# Sequence changes in a minibinder against a bacterial SprT-like protein

The target is a bacterial SprT-like domain-containing protein, possibly one domain of a longer chain. The site spans strands, loops and helices, with many basic side chains, a histidine cluster and several aromatic residues.

Target sequence: MSHNILITNLANHVFKILKQSKLFFRPMQRQKPVPKSARNFRLAYTNLKTGLICIDILTPRKRQPKKPSAVLRIIAHEIAHHQKPPYKQRFRGRIINRQHYPKFYKQVNKNIEKIKKDSLLGQYFK

Starting minibinder, 65 residues: MKYKQYVATIDGKWYFVTILPEDESEDPDTQLVLTDPFEDGKSSPNVYNYNYMYLTKEEVEKIKQ

In silico complex, binder last:
């Protein structure tokens, strides 16, 4: 089974167990390795309007298949953005779009725990 | 394990920096961290996960101080 097919099947299974019927997964199209000089880069993103969850399923620099457990943690993270959406916050004189906050991370942990307890997906965390 | 989030400058810009309990870098001298920049607070039609940065382990330790 190819890495792409495996990851796609895992993502769809996560959507099922977390009851996320409007979300869908696509692998991120990245043609070149992320250079070491690139400090800020995207491993994944989600679109709150469309339900797209897009993840780079290969490692950023060596382009090796990511471990299924690593991808599952990213899927849990991206789903959490739909469950605990970003909000605007005034912080130190600036208005920021706060995406990763305490309640968001609590939700990520809940999602991961459900994944770990699933009979199929939990195998990847042994 | 609890997440830990810090406020720091990286390359002259401010971020919320999150250090996750389980993270794998491809390089033993670096660590992937998750960052939220302070740039301008503008919303996007896509929700961008600002995204991972490779930091040296020395840089990570400075952020934790």
């Amino acid at each position: 089974m190819s890495h792409n097919i495996l990851i796609t099947n895992l993502a769809n299974h996560v959507f099922k167990i977390l009851k996320q019927s409007k979300l869908f997964f696509r692998p991120m199209q990245r043609q070149k390795p992320v250079p070491k000089s690139a400090r800020n880069f995207r491993l994944a993103y989600t679109n709150l309007k469309t339900g797209l969850i897009c993840i780079d399923i290969l490692t950023p620099r060596k382009r090796q298949p990511k471990k299924p457990s690593a991808v599952l943690r990213i899927i849990a993270h991206e789903i959490a953005h739909h469950q605990k959406p970003p909000y605007k916050q005034r912080f130190r004189g600036r208005i920021i779009n706060r995406q990763h906050y305490p309640k968001f991370y609590k939700q990520v942990n809940k999602n991961i725990e459900k994944i770990k307890k699933d009979s199929l997906l939990g195998q990847y965390f042994k | 394990m609890k997440y830990k989030q810090y406020v720091a400058t990286i390359d002259g810009k401010w971020y919320f920096v999150t250090i996750l309990p389980e993270d794998e870098s491809e390089d033993p001298d670096t660590q992937l961290v998750l960052t939220d920049p302070f740039e301008d607070g503008k919303s996007s039609p896509n929700v961008y996960n600002y995204n991972y940065m490779y930091l040296t382990k020395e840089e990570v330790e400075k952020i934790k101080q």

The structures and binding effects described here are plausible, but all are computed and none is measured. Each variant changes the binder and is compared with the baseline, the best design up to that point.

## Tyr3 to Ser

Changing Tyr3 to Ser is predicted to impair binding. Serine still touches target Tyr105, but probably offers less packing surface than the ring. Elsewhere, binder Glu22 loses its salt bridge to target Arg73.

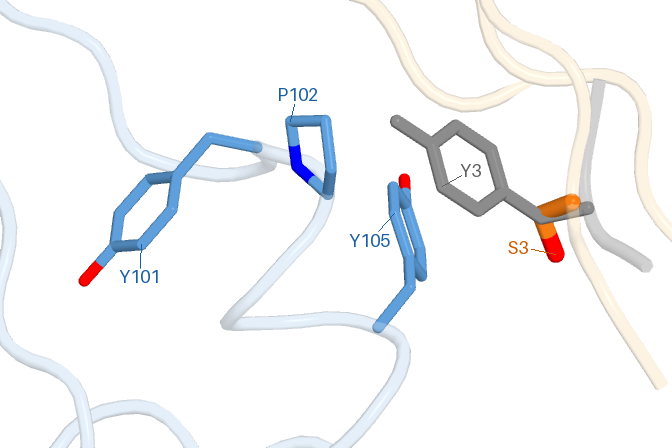
Tyr3 to Ser near target Tyr105, with the old side chain gray, the new one orange and target residues blue. Here and below, any dashes link polar atoms that lie close in one sampled model; some don't hold up in repeat predictions, and the text doesn't count them.

## Asn49 to Ile

With Asn49 to Ile, predicted binding is essentially unchanged. This fourth-strand residue goes from grazing target Arg42 and Gln99 to pairing backbones with target Thr46 and contacting Leu48, His81 and Pro86. The binder shifts, however, and its Glu22 and Glu26 lose polar contacts, which may cancel the gain. The baseline stands.

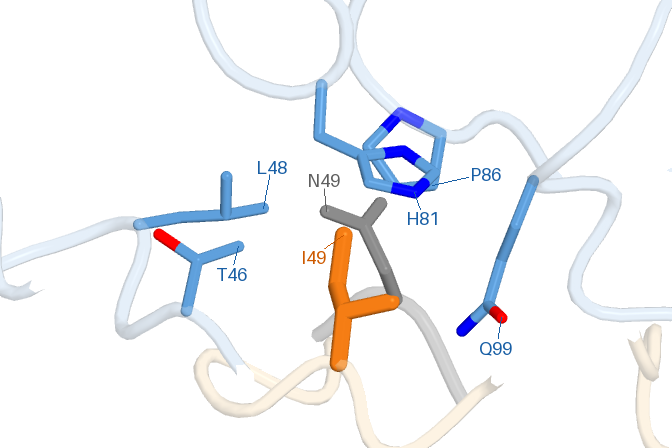
Asn49 to Ile near target Thr46, Leu48 and His81, with the old binder overlaid on the new pose.

## Asp27 to Asn and Tyr54 to Glu

Together, Asp27 to Asn and Tyr54 to Glu rank about level with the baseline. Binder Glu54 forms a salt bridge with target Arg61 and pairs backbones with Arg39, while binder position 27 loses its faint contact with that same Arg61. The separate effects are unresolved, and the pair is not kept.

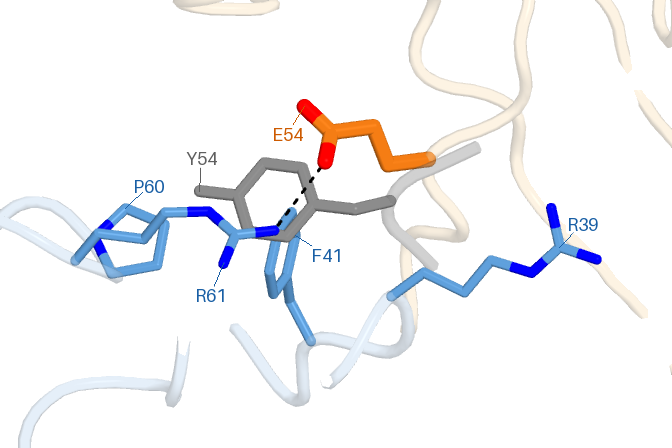
Tyr54 to Glu near target Arg39, Phe41 and Arg61.

## Tyr50 to Asp

Changing Tyr50 to Asp is predicted to improve binding. The tyrosine, on the fourth strand, only brushes target Gln99 and His100. Aspartate makes backbone hydrogen bonds with target Leu43 and Ala44 and also bonds to His77, His81 and His100. A compact carboxylate seems to suit this cluster, despite the nearby negative charge of target Glu78. Asp50 enters the baseline.

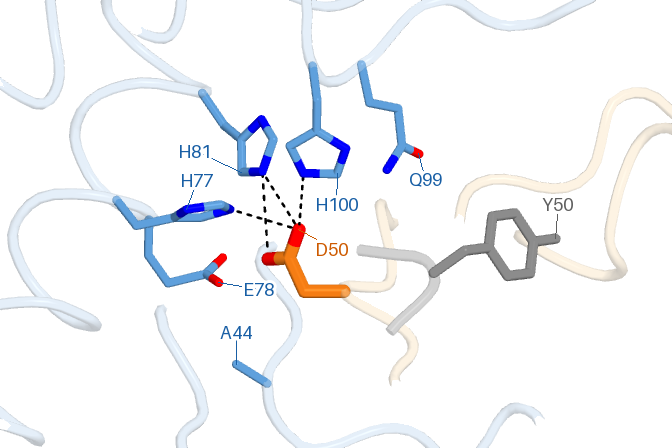
Tyr50 to Asp among target His77, Glu78, His81 and His100.

## Tyr54 to Glu

With Tyr54 to Glu alone, predicted binding is stronger. The tyrosine rests against target Phe41 and Arg61. Glutamate keeps the Phe41 contact, pairs backbones with target Arg39 and replaces binder Asp27 as the salt-bridge partner of Arg61. Charge matching and strand pairing plausibly explain the gain. The earlier Glu54 variant differs at both positions 27 and 50, so either could account for its neutral result. Glu54 is carried forward.

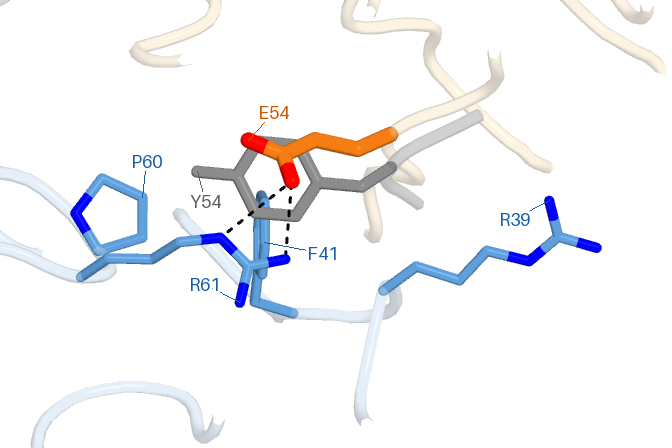
Tyr54 to Glu beside target Arg39, Phe41, Pro60 and Arg61.

## Glu26 to Asp and Asp40 to Glu

The variant combining Glu26 to Asp with Asp40 to Glu ranks far worse, and the binder cannot be placed reliably. In the baseline, binder Glu26 hydrogen-bonds to target Thr59 and the backbone of Arg61 and Lys62, whereas binder Asp40 hardly reaches target Asn97. Position 26 is the likelier cause, though this pair cannot establish that.

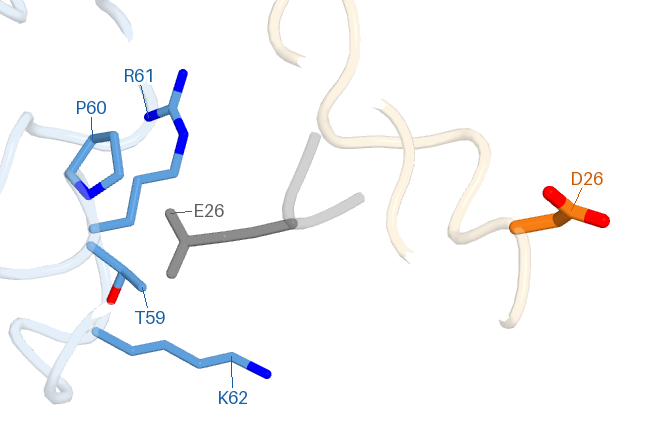
Glu26 to Asp overlaid on the earlier pose, near target Thr59, Arg61 and Lys62.

## Thr18 to Met and Glu39 to Gln

Changing Thr18 to Met and Glu39 to Gln greatly reduces predicted binding. Methionine, on the second strand, still touches target Tyr105 but lacks threonine's hydrogen bond to it. The neutral glutamine loses a salt bridge to target Arg94, and binder Asp50 no longer pairs with target Leu43. Any of these losses may contribute.

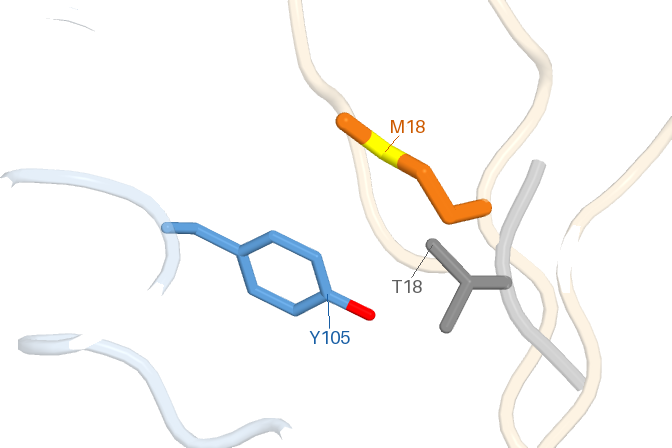
Thr18 to Met beside target Tyr105.

## Tyr3 to Ser and Tyr52 to Glu

Pairing Tyr3 to Ser with Tyr52 to Glu is computed to be unfavorable. Binder Ser3 still reaches target Tyr105 but not Asn109. Binder Glu52 retains the backbone pairing with target Phe41 and the packing against Phe41 and Leu43. A charge may suit that nonpolar patch poorly, but Ser3 alone ranks worse on the starting design, so the role of Glu52 is uncertain.

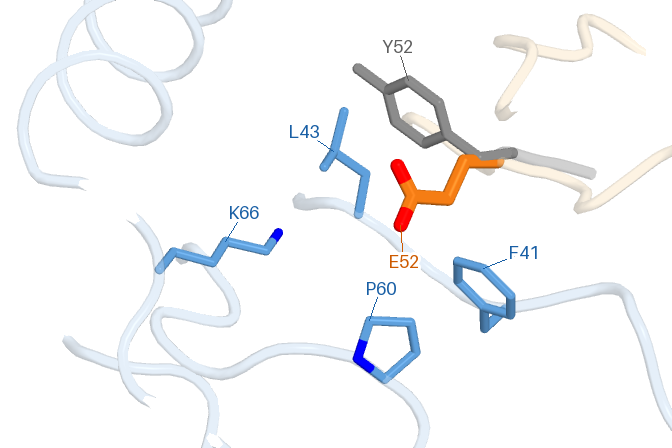
Tyr52 to Glu near target Phe41 and Leu43.

## Asn49 to Tyr

With Asn49 to Tyr, predicted binding is weaker. In this baseline the asparagine hydrogen-bonds to target Arg42. Tyrosine lies against target Arg42 and Tyr45 without that bond, and binder Glu22 loses its salt bridge to target Arg73. The added packing apparently fails to repay these losses.

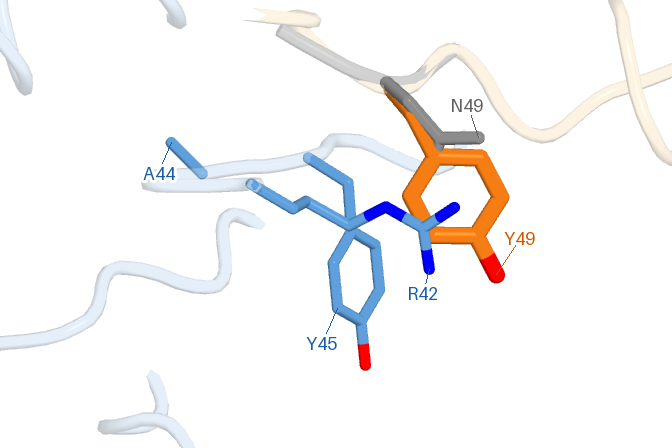
Asn49 to Tyr beside target Arg42, Ala44 and Tyr45.

## Asp50 to Glu

Changing Asp50 to Glu is predicted to impair binding severely, and no dependable binding geometry emerges. The charge is the same, which points to length. An extra methylene probably prevents the residue from meeting the target histidines while its backbone pairs with the target strand.

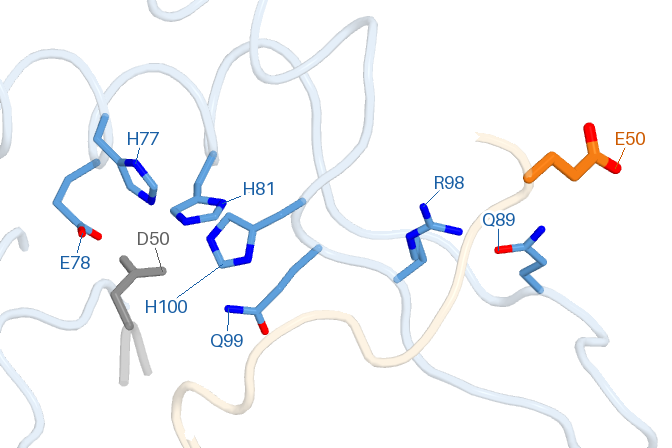
Asp50 to Glu overlaid on the earlier pose, among target His77, His81 and His100.

## Glu26 to Asp

On its own, Glu26 to Asp ranks far worse and leaves the binder's placement uncertain. The shorter side chain presumably cannot span the gap to target Thr59 and the backbone of Arg61 and Lys62. This change is enough to account for the earlier result with Asp40 to Glu.

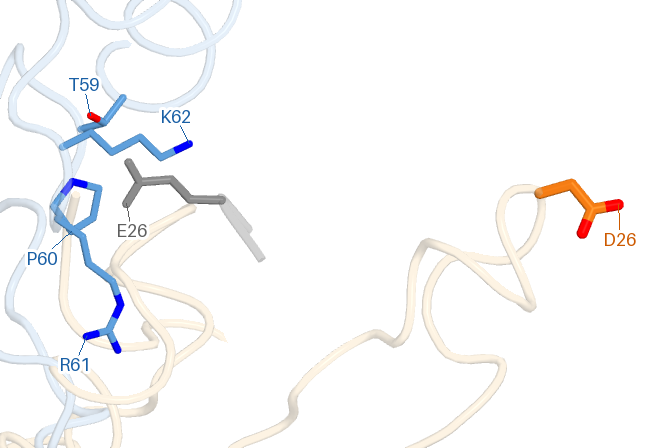
Glu26 to Asp overlaid on the earlier pose, beside target Thr59 through Lys62.

## Glu54 to Trp

Changing Glu54 to Trp reduces predicted binding. The indole spreads across target Lys36, Phe41, Pro60 and Arg61, and new polar contacts appear elsewhere, but the salt bridge to Arg61 is gone. As the comparison with tyrosine also suggests, charge seems more useful here than aromatic bulk.

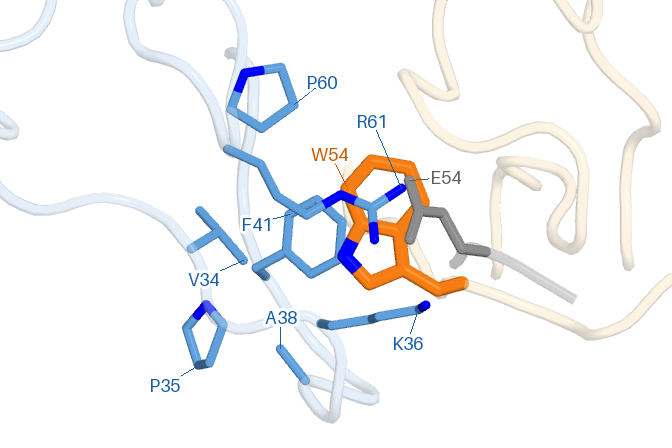
Glu54 to Trp near target Lys36, Phe41, Pro60 and Arg61.

## Glu24 to Phe

With Glu24 to Phe, predicted binding is much weaker. This loop residue moves from target Ala70 to Ile74 as the binder shifts. Binder Glu22 loses its salt bridge to target Arg73, and binder Glu26 its hydrogen bond to target Thr59. Accommodating the ring may pull the acidic loop off its anchors.

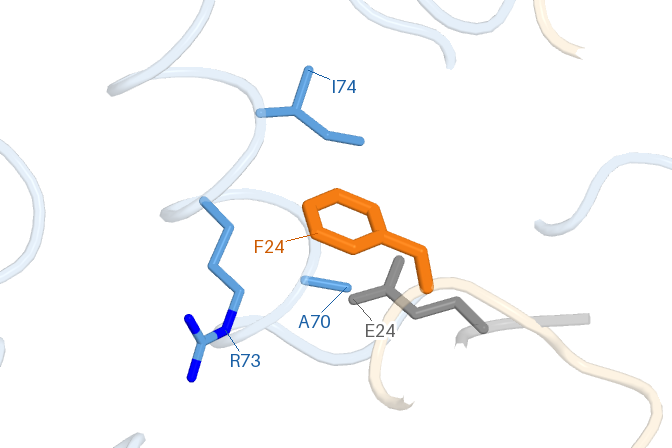
Glu24 to Phe beside target Ala70, Arg73 and Ile74.

## Asn46 to Gln and Met53 to Glu

Combining Asn46 to Gln with Met53 to Glu is computed to be highly unfavorable and yields no trustworthy pose. In the baseline, binder Asn46 pairs backbones with target Leu48 and touches Lys49, while binder Met53 lies against target Arg39 and Asn40. The contacts do not reveal which change is responsible.

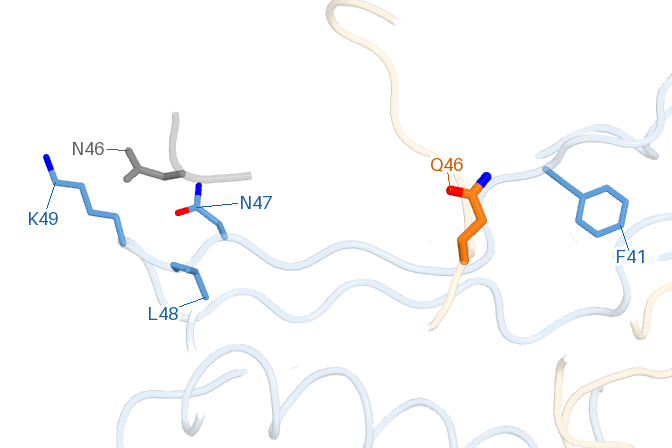
Asn46 to Gln overlaid on the earlier pose, near target Asn47, Leu48 and Lys49.

## Asp36 to Gly and Asp40 to Asn

The variant with Asp36 to Gly and Asp40 to Asn ranks far worse, with no reliable model of the complex. Glycine removes a side chain that engages target His100 and may loosen the binder's third strand. Both changes also remove negative charge near a basic site, so neither can be singled out.

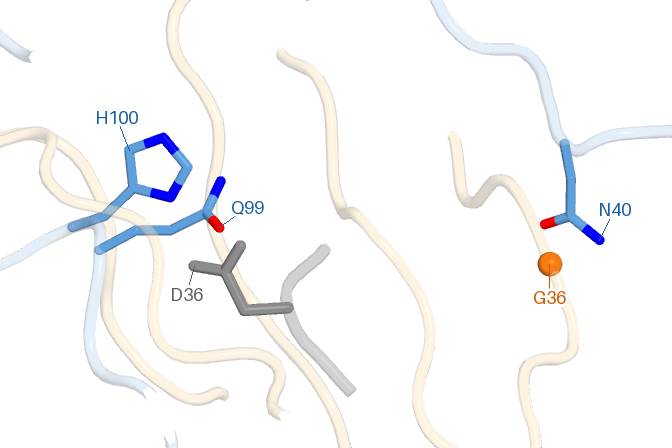
Asp36 to Gly overlaid on the earlier pose, near target Asn40, Gln99 and His100.

## Trp14 to Glu and Phe38 to Ile

With Trp14 to Glu and Phe38 to Ile, predicted binding is improved. On the second strand, glutamate turns a glancing contact with target Arg92 into a salt bridge. Isoleucine keeps the loop against target Phe91 and adds a backbone hydrogen bond to Arg94, while nearby binder Gly41 pairs with target Ile95. Either change could supply the gain, and both are kept.

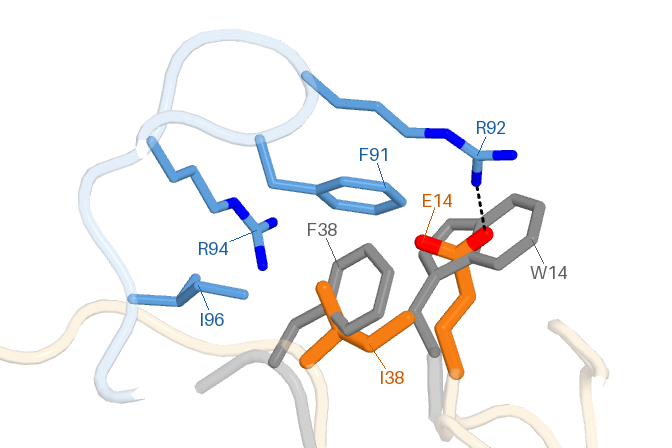
Trp14 to Glu and Phe38 to Ile near target Phe91, Arg92, Arg94 and Ile96.

## The resulting design

The best design carries Trp14 to Glu, Phe38 to Ile, Tyr50 to Asp and Tyr54 to Glu. It ranks far better than the start, and its interface is predicted with confidence.

Final sequence: MKYKQYVATIDGKEYFVTILPEDESEDPDTQLVLTDPIEDGKSSPNVYNDNYMELTKEEVEKIKQ

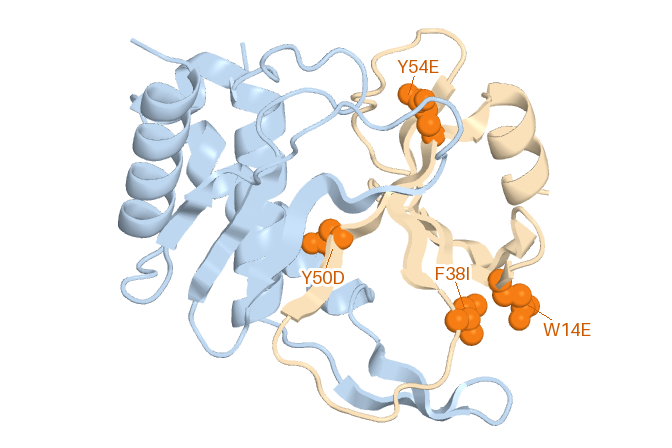
The whole final complex, with the target pale blue, the binder pale orange and side chains that differ from the start as orange spheres.

## What this target wants from a binder

The predictions favor a binder whose fourth strand pairs with the target backbone, presenting a short Asp50 to the histidine cluster and Glu54 to target Arg61. They also favor an acidic binder loop, with Glu22 facing target Arg73 and the full length of Glu26 reaching target Thr59. Binder Tyr3 is preferred over serine against target Tyr105, and the hydrogen-bonding binder Asn49 over tyrosine.

Support for the binder's acidic Glu14, nonpolar Ile38 and hydrogen-bonding Thr18 and Asp36 comes only from paired changes and is less certain.

The predictions argue against swapping Asp and Glu at binder positions 26 and 50, and against aromatic rings at 24, 49 and 54. At this site, extra packing appears to be a poor trade for a well-placed salt bridge or hydrogen bond.